Designing a minibinder for Schistosoma threonine--tRNA ligase

The target is threonine--tRNA ligase from Schistosoma, possibly a single domain of it: ASNHQCGLAVALNEKSLPPPPEFIKHREELWNKLKREYDGFVASQPRSPVQITLPDGTIVDGKAWETTPMEVAKNISKTLAEHAVIAKVNGELWDLLRPFEKNSSLEIYNFDHKDGRLFSV

The starting binder is: MKLKEIIRYIFIKPFLKRLKKKAKKIPKKHFKIIYEILKEKFGEERIPYYDPEKGVIIFYDFEDNLYVLKYNKKKKKTEFYKVKNEKN

A model of the two together, with the target as the first chain:
């Protein structure tokens, strides 16, 4: 899985690619296990009140381990929710469906070519 | 596994689903930030090719799938597709 694939894959429509790394073979079983463990952990957490601060200073009320960046995006606008790709929570990359854990700042990133903007609130 | 590693691992599928949904609207100039996100999620060793000038990123997910994200200059659209793993 080295230099061979890079030369072939340079958007020149190469169809033959090297095999994936060996360590990938059992990841689906691991994913299912870890997903179940995470969901169980989240389900056991108290739903404490949290405040989510947007870039303009607006504060959105939510609940720890329940409210997600996607939910906040939907409440701001349907367009933002539709175009969102990922968030930053307290400066860290944060998946849209991952619940907040504590009081947080939130930035939502989208890539809307039609608007020409990288980021939007 | 540590909680942070578990979170990184389990949210891959939702992220890739969103990326596929929005790919057509990704301008070439944003490929750098997408590369940085993919590097954090998968590690640089899973991204065998990255060319921001042409707008191409090629990477593996954790389930042996190989993906191409590339800017199609003729269509002026970014394309995201999974490559069928056709061995020998």
């Amino acid at each position: 899985a080295s230099n061979h694939q890079c030369g072939l894959a340079v958007a020149l429509n190469e169809k033959s690619l090297p095999p994936p790394p060996e360590f990938i073979k059992h990841r689906e079983e691991l994913w299912n296990k870890l997903k179940r463990e995470y969901d169980g952990f989240v389900a056991s957490q108290p739903r404490s009140p949290v405040q989510i601060t947007l870039p303009d200073g607006t504060i959105v009320d939510g609940k720890a381990w329940e409210t997600t960046p996607m939910e906040v995006a939907k409440n701001i606008s349907k367009t933002l929710a539709e175009h969102a790709v990922i968030a930053k929570v307290n400066g860290e990359l944060w998946d849209l469906l991952r619940p907040f854990e504590k009081n947080s700042s939130l930035e939502i990133y989208n890539f809307d070519h039609k608007d020409g903007r990288l980021f939007s609130v | 596994m540590k909680l942070k590693e578990i979170i990184r691992y389990i949210f891959i599928k939702p992220f890739l689903k969103r990326l596929k949904k929005k790919a057509k609207k990704i301008p070439k100039k944003h490929f750098k930030i997408i590369y940085e996100i993919l590097k954090e999620k998968f590690g640089e060793e899973r991204i065998p090719y990255y060319d921001p000038e042409k707008g191409v990123i090629i990477f593996y997910d954790f389930e042996d799938n190989l993906y191409v994200l590339k800017y199609n200059k003729k269509k002026k659209k970014t394309e995201f597709y999974k490559v069928k793993n056709e061995k020998n």

All structures and binding outcomes here are computer predictions, not measurements.

Is the interaction with the target likely to be reinforced by M1Y and Y9L? No, it is likely left as is. Binder position 1, in a loop, meets target Leu34 with either side chain. In the first helix, the smaller Leu9 keeps target Leu34 but loses Leu30 and Trp31, so Tyr9's broader reach appears dispensable. The starting design remains the incumbent.

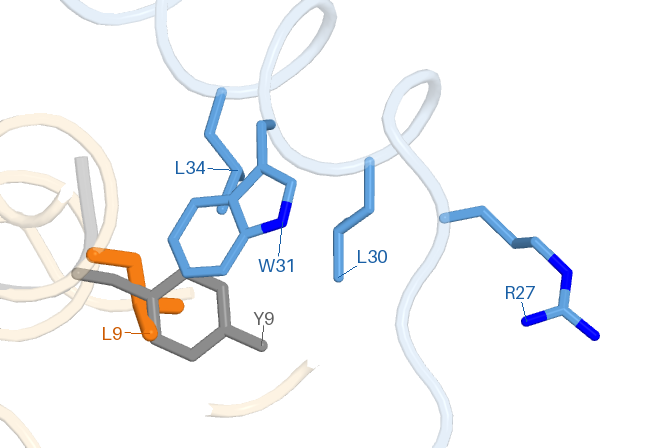
Y9L near target Leu30, Trp31 and Leu34, with the old side chain gray, the new one orange and target residues blue. Here and below, any dashes link polar atoms that lie close in one sampled model; only those that persist from model to model count as bonds in the text.

True or false: K29E with D64F strengthens predicted binding. False; it is essentially unchanged, and neither is kept. The binder's second helix loses a faint touch between Lys29 and target Gly116. On a strand, Phe64 reaches target Leu17, Pro19, Pro20 and Ile24, a natural setting for a nonpolar ring, yet brings no net gain.

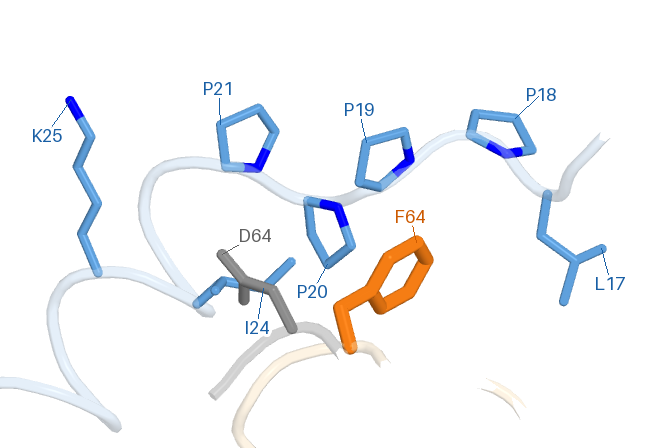
D64F beside target Leu17, Pro19, Pro20 and Ile24.

Do I10E and K41S sacrifice binding strength? Yes, predicted strength falls sharply, and the binder cannot be placed reliably. The incumbent's Ile10 nestles among target Trp31, Leu34, Lys35 and Tyr38, while its Lys41 forms a salt bridge with target Asp95. Burying a charge in that largely greasy patch is plausibly costly, though the lost bridge could contribute.

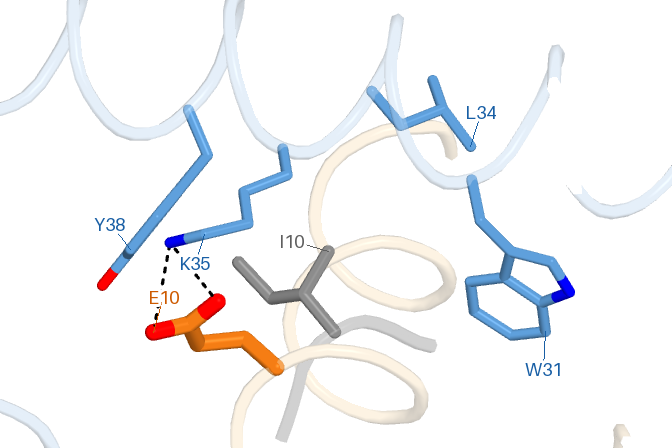
I10E among target Trp31, Leu34, Lys35 and Tyr38.

Do V56H and Y60F hurt binding? No, predicted binding is essentially unchanged, so the incumbent stays. Both lie on the binder's second strand, originally without lasting target contact. His56 still has none, while Phe60, lacking tyrosine's hydroxyl, settles against target Pro19, Pro20 and Pro21 in a shifted pose. Again, covering these prolines seems to add little.

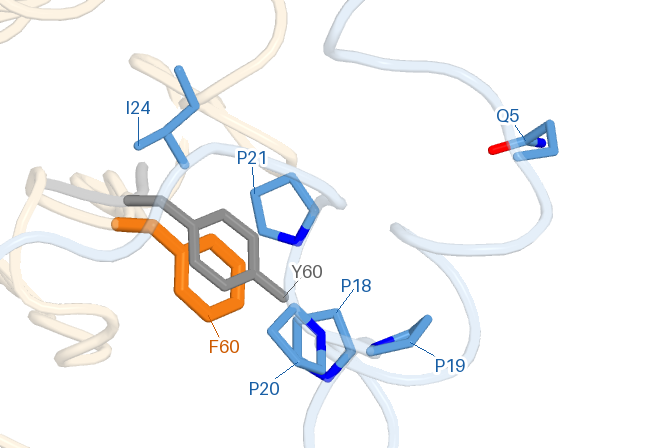
Y60F near target Pro19, Pro20 and Pro21.

Can the I6L, F62S design out-bind the incumbent? No, the prediction is a tie, and it is set aside. Binder Leu6 keeps target Leu34 and adds Tyr38. In a loop, Ser62 trades a glancing ring contact for contact with target Phe23 and a backbone hydrogen bond to His26. Binder Ile10 stops packing against target Trp31, perhaps offsetting the gains.

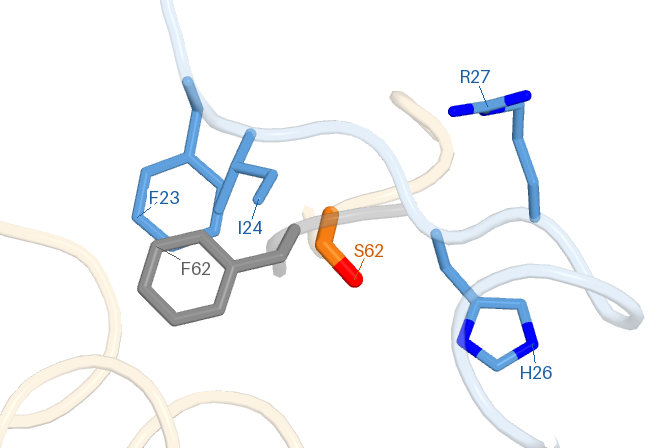
F62S near target Phe23, Ile24, His26 and Arg27.

Are K22R and K25G likely to reinforce the interaction? Yes, likely by a large margin, and this design becomes the incumbent. Both sit late in the binder's first helix. Arg22 retains target His83 and Val85, exchanging a hydrogen bond to the target's Glu82 backbone for one to His83 and a salt bridge with Asp112. Binder Lys25 used to lean on that aspartate, so glycine may make room for arginine's broad, charged tip. Neither change is tested alone.

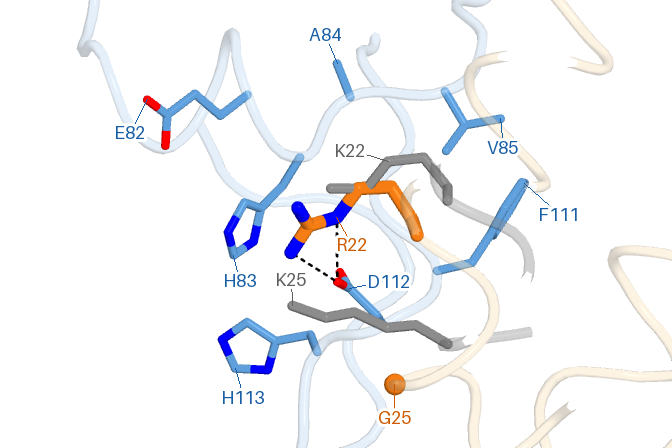
K22R and K25G near target His83, Val85, Phe111 and Asp112.

True or false: I7M, F11V and G25Q together strengthen predicted binding. False; it gets much weaker, with no dependable pose. The incumbent's Ile7 and Phe11 share target Tyr38 and Arg98, and Phe11 also covers target Asp95 and Leu97. Valine probably cannot fill the ring's space, while binder Gln25 might crowd its neighbor Arg22.

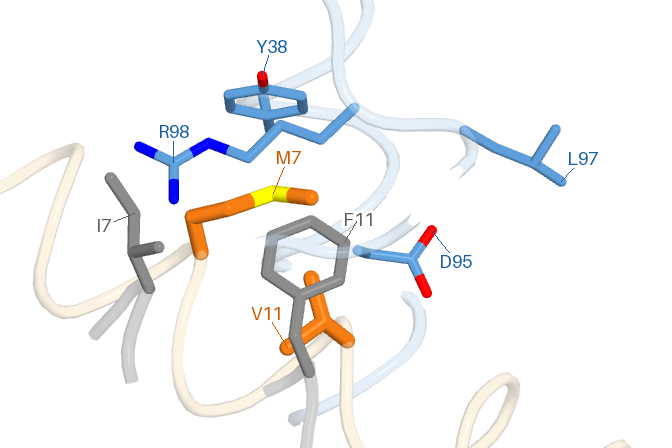
F11V and I7M beside target Tyr38, Asp95, Leu97 and Arg98.

Do P48K and E53K sacrifice binding strength? No, predicted strength improves, and both are carried forward. Binder Pro48, on the first strand, only grazed target His4, and neither Lys48 nor the loop residue Lys53 makes lasting target contact. The contacts do not explain the gain.

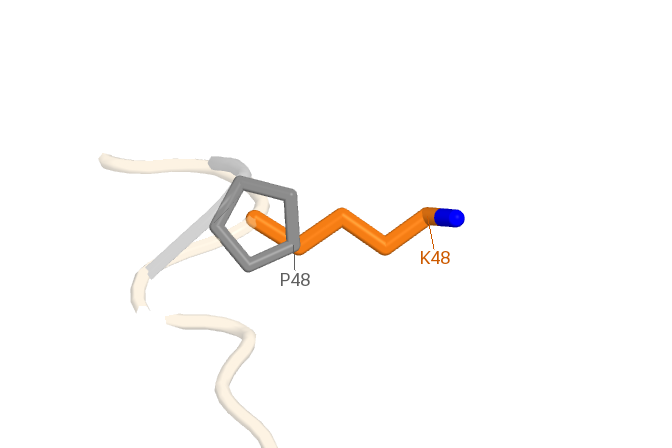
P48K, with the old binder laid onto the new pose and no target residue close enough to draw.

Do I12S, H30F and K41L hurt binding? No, they are predicted to help, and all join the incumbent. Binder position 12 stays off the interface. In the second helix, Phe30 loses histidine's hydrogen bond to the target's Gly116 backbone but spreads across target Phe111, His113, Asp115 and Gly116, a loop that may suit a larger nonpolar ring. Binder Leu41 gives up the salt bridge with target Asp95, and binder Arg18 takes it over. Credit cannot be divided, but Lys41 looks replaceable.

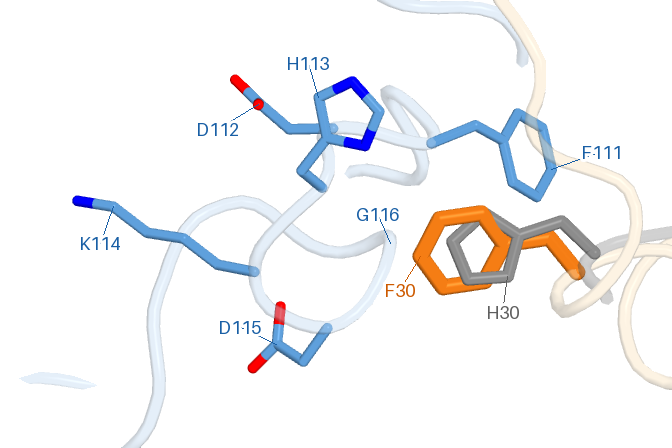
H30F beside target Phe111, His113, Asp115 and Gly116.

Can the P14G, R22H, E40K design out-bind the incumbent? No, it is predicted to fall far short. Binder Gly14 loses proline's contact with target Leu97, while Lys40 still meets target Leu93. His22 hydrogen-bonds to target Glu82 and Asp112 but lacks the bonds that the incumbent's Arg22 now makes to the backbone of target Asn110 and Phe111. Shorter reach and a more flexible helix could both matter.

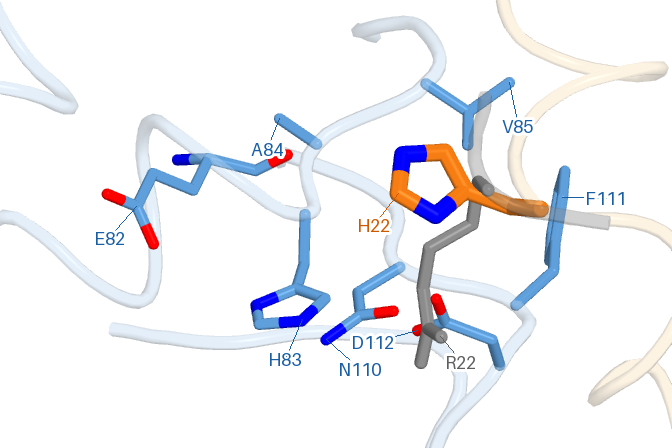
R22H near target Glu82, Asn110, Phe111 and Asp112.

Is the interaction likely to be reinforced by I37V and R46L? No, it is likely badly undermined, and the binder adopts a different pose. In the second helix, Ile37 rested against target Ile86, Leu93 and Tyr109; Val37 holds none of them. Binder loop position 46 has no lasting contact either way, which suggests, without proving, that isoleucine's extra carbon matters.

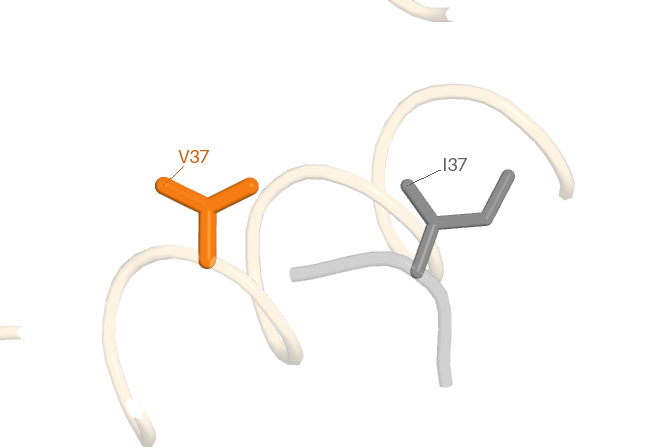
I37V, with the old binder laid onto the new pose and no target residue close enough to draw.

True or false: R22K, F30Q and E63K strengthen predicted binding. False; it gets much weaker. Binder Lys22 bonds to the backbone of target Glu82 instead of Asn110 and Phe111, and the polar Gln30 loses target His113 and Asp115. Binder Lys63, in a loop, gains a salt bridge with target Glu28, apparently too little to compensate.

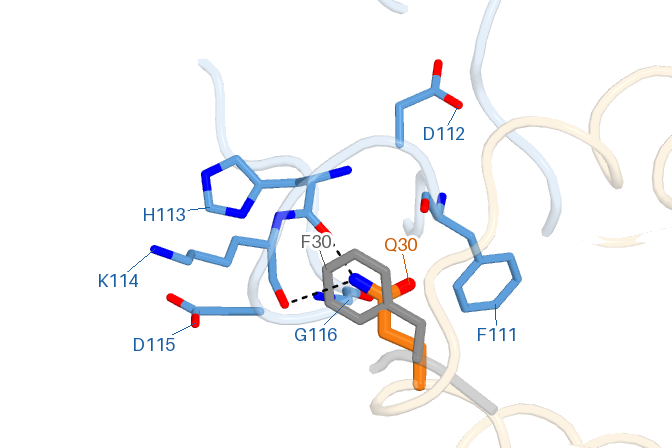
F30Q beside target Phe111, His113, Asp115 and Gly116.

Do R22K and F30Q, this time with E44K, sacrifice binding strength? Yes, predicted strength drops plainly, though less steeply. Binder loop position 44 stays clear of the target. Lys22 again misses the target's Asn110 and Phe111 backbone, and Gln30 retains only target Gly116. Two setbacks sharing these changes suggest that the binder's Arg22, Phe30 or both matter.

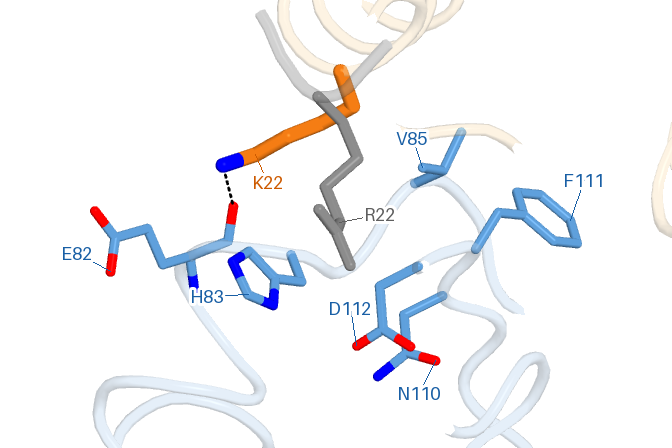
R22K near target Glu82, His83, Asn110 and Phe111.

Do L19Y and P27F hurt binding? Yes, predicted binding suffers greatly, and no trustworthy pose emerges. The incumbent's Leu19 lies against target Val85, while its Pro27, between the helices, brushes target Phe111 and His113. Bulky rings may crowd this region, or losing proline may loosen the loop.

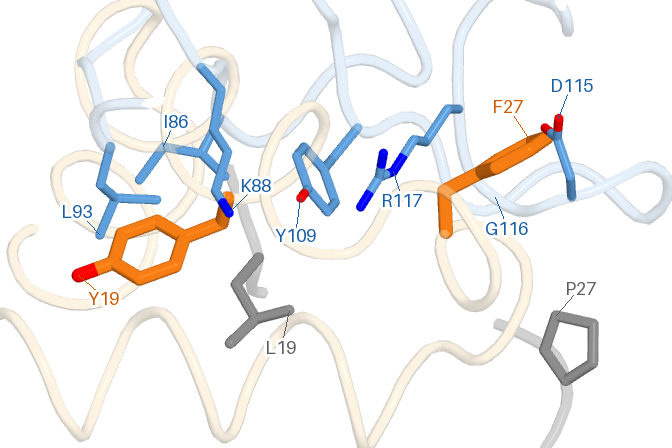
P27F and L19Y laid onto the earlier design's pose, with target Ile86, Leu93, Tyr109 and Gly116 drawn.

Can the M1W, I33V design out-bind the incumbent? No, it is expected to fall far short, and its placement is uncertain. The incumbent's Met1 touches target Leu8, and its Ile33 sits against target Tyr109 and Phe111. Since binder position 1 earlier tolerated tyrosine, thinner packing from Val33 is a reasonable suspect, though tryptophan is bulkier still.

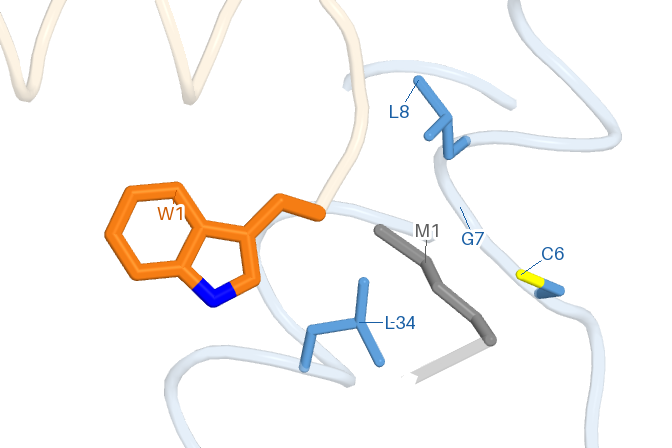
M1W laid onto the earlier design's pose, near target Leu8 and Leu34.

Are F11Q and R18L likely to reinforce the interaction? No, they likely undermine it severely, leaving no reliable pose. Glutamine removes the binder's Phe11 ring from target Tyr38 and Leu97. Leucine cannot reproduce binder Arg18's salt bridge with target Asp95 or its hydrogen bond to the target's Val85 backbone. Either loss might suffice.

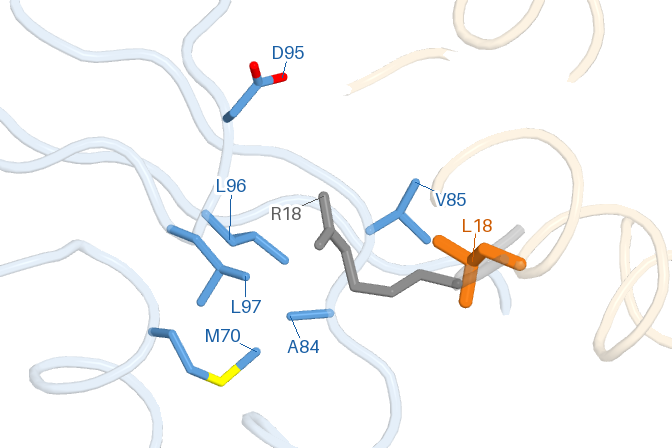
R18L among target Val85, Asp95, Leu96 and Leu97.

True or false: P27V with N88W strengthens predicted binding. False; it gets far weaker, and the pose cannot be trusted. The binder's Pro27 meets the target only lightly and its terminal Asn88 has no lasting contact, so contacts explain little. Both replacements of Pro27 accompany large losses, hinting that its rigidity helps position the helices.

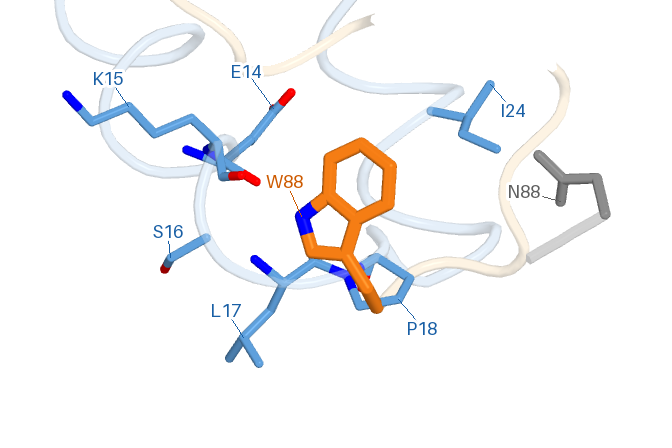
N88W laid onto the earlier design's pose, near target Lys15, Ser16, Leu17 and Pro18.

The best design carries I12S, K22R, K25G, H30F, K41L, P48K and E53K. It is predicted to bind far better than the start, with a confidently modelled interface: MKLKEIIRYIFSKPFLKRLKKRAKGIPKKFFKIIYEILKELFGEERIKYYDPKKGVIIFYDFEDNLYVLKYNKKKKKTEFYKVKNEKN

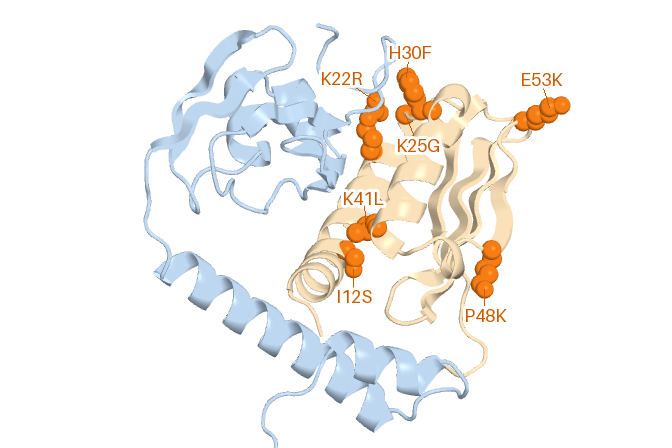
The final complex, with the target pale blue, the binder pale orange and side chains that differ from the start as orange spheres.

The predictions favor two binder helices with well-fitted nonpolar side chains, although every inference rests on grouped changes. The first helix offers Ile7, Ile10 and Phe11 to the target surface around Trp31, Leu34, Tyr38 and Leu97. The second offers Phe30, Ile33 and Ile37 to target Ile86, Leu93, Tyr109 and the Phe111 loop. Long, positive side chains complete the fit: binder Arg18 reaches target Asp95, and binder Arg22, with a small Gly25 nearby, reaches the target's Asn110 and Phe111 backbone.

The predictions argue against shrinking these nonpolar residues or making them polar, replacing either arginine, enlarging binder Leu19 or removing binder Pro27. Extra rings against the target's Pro19 to Pro21 stretch bring no predicted benefit.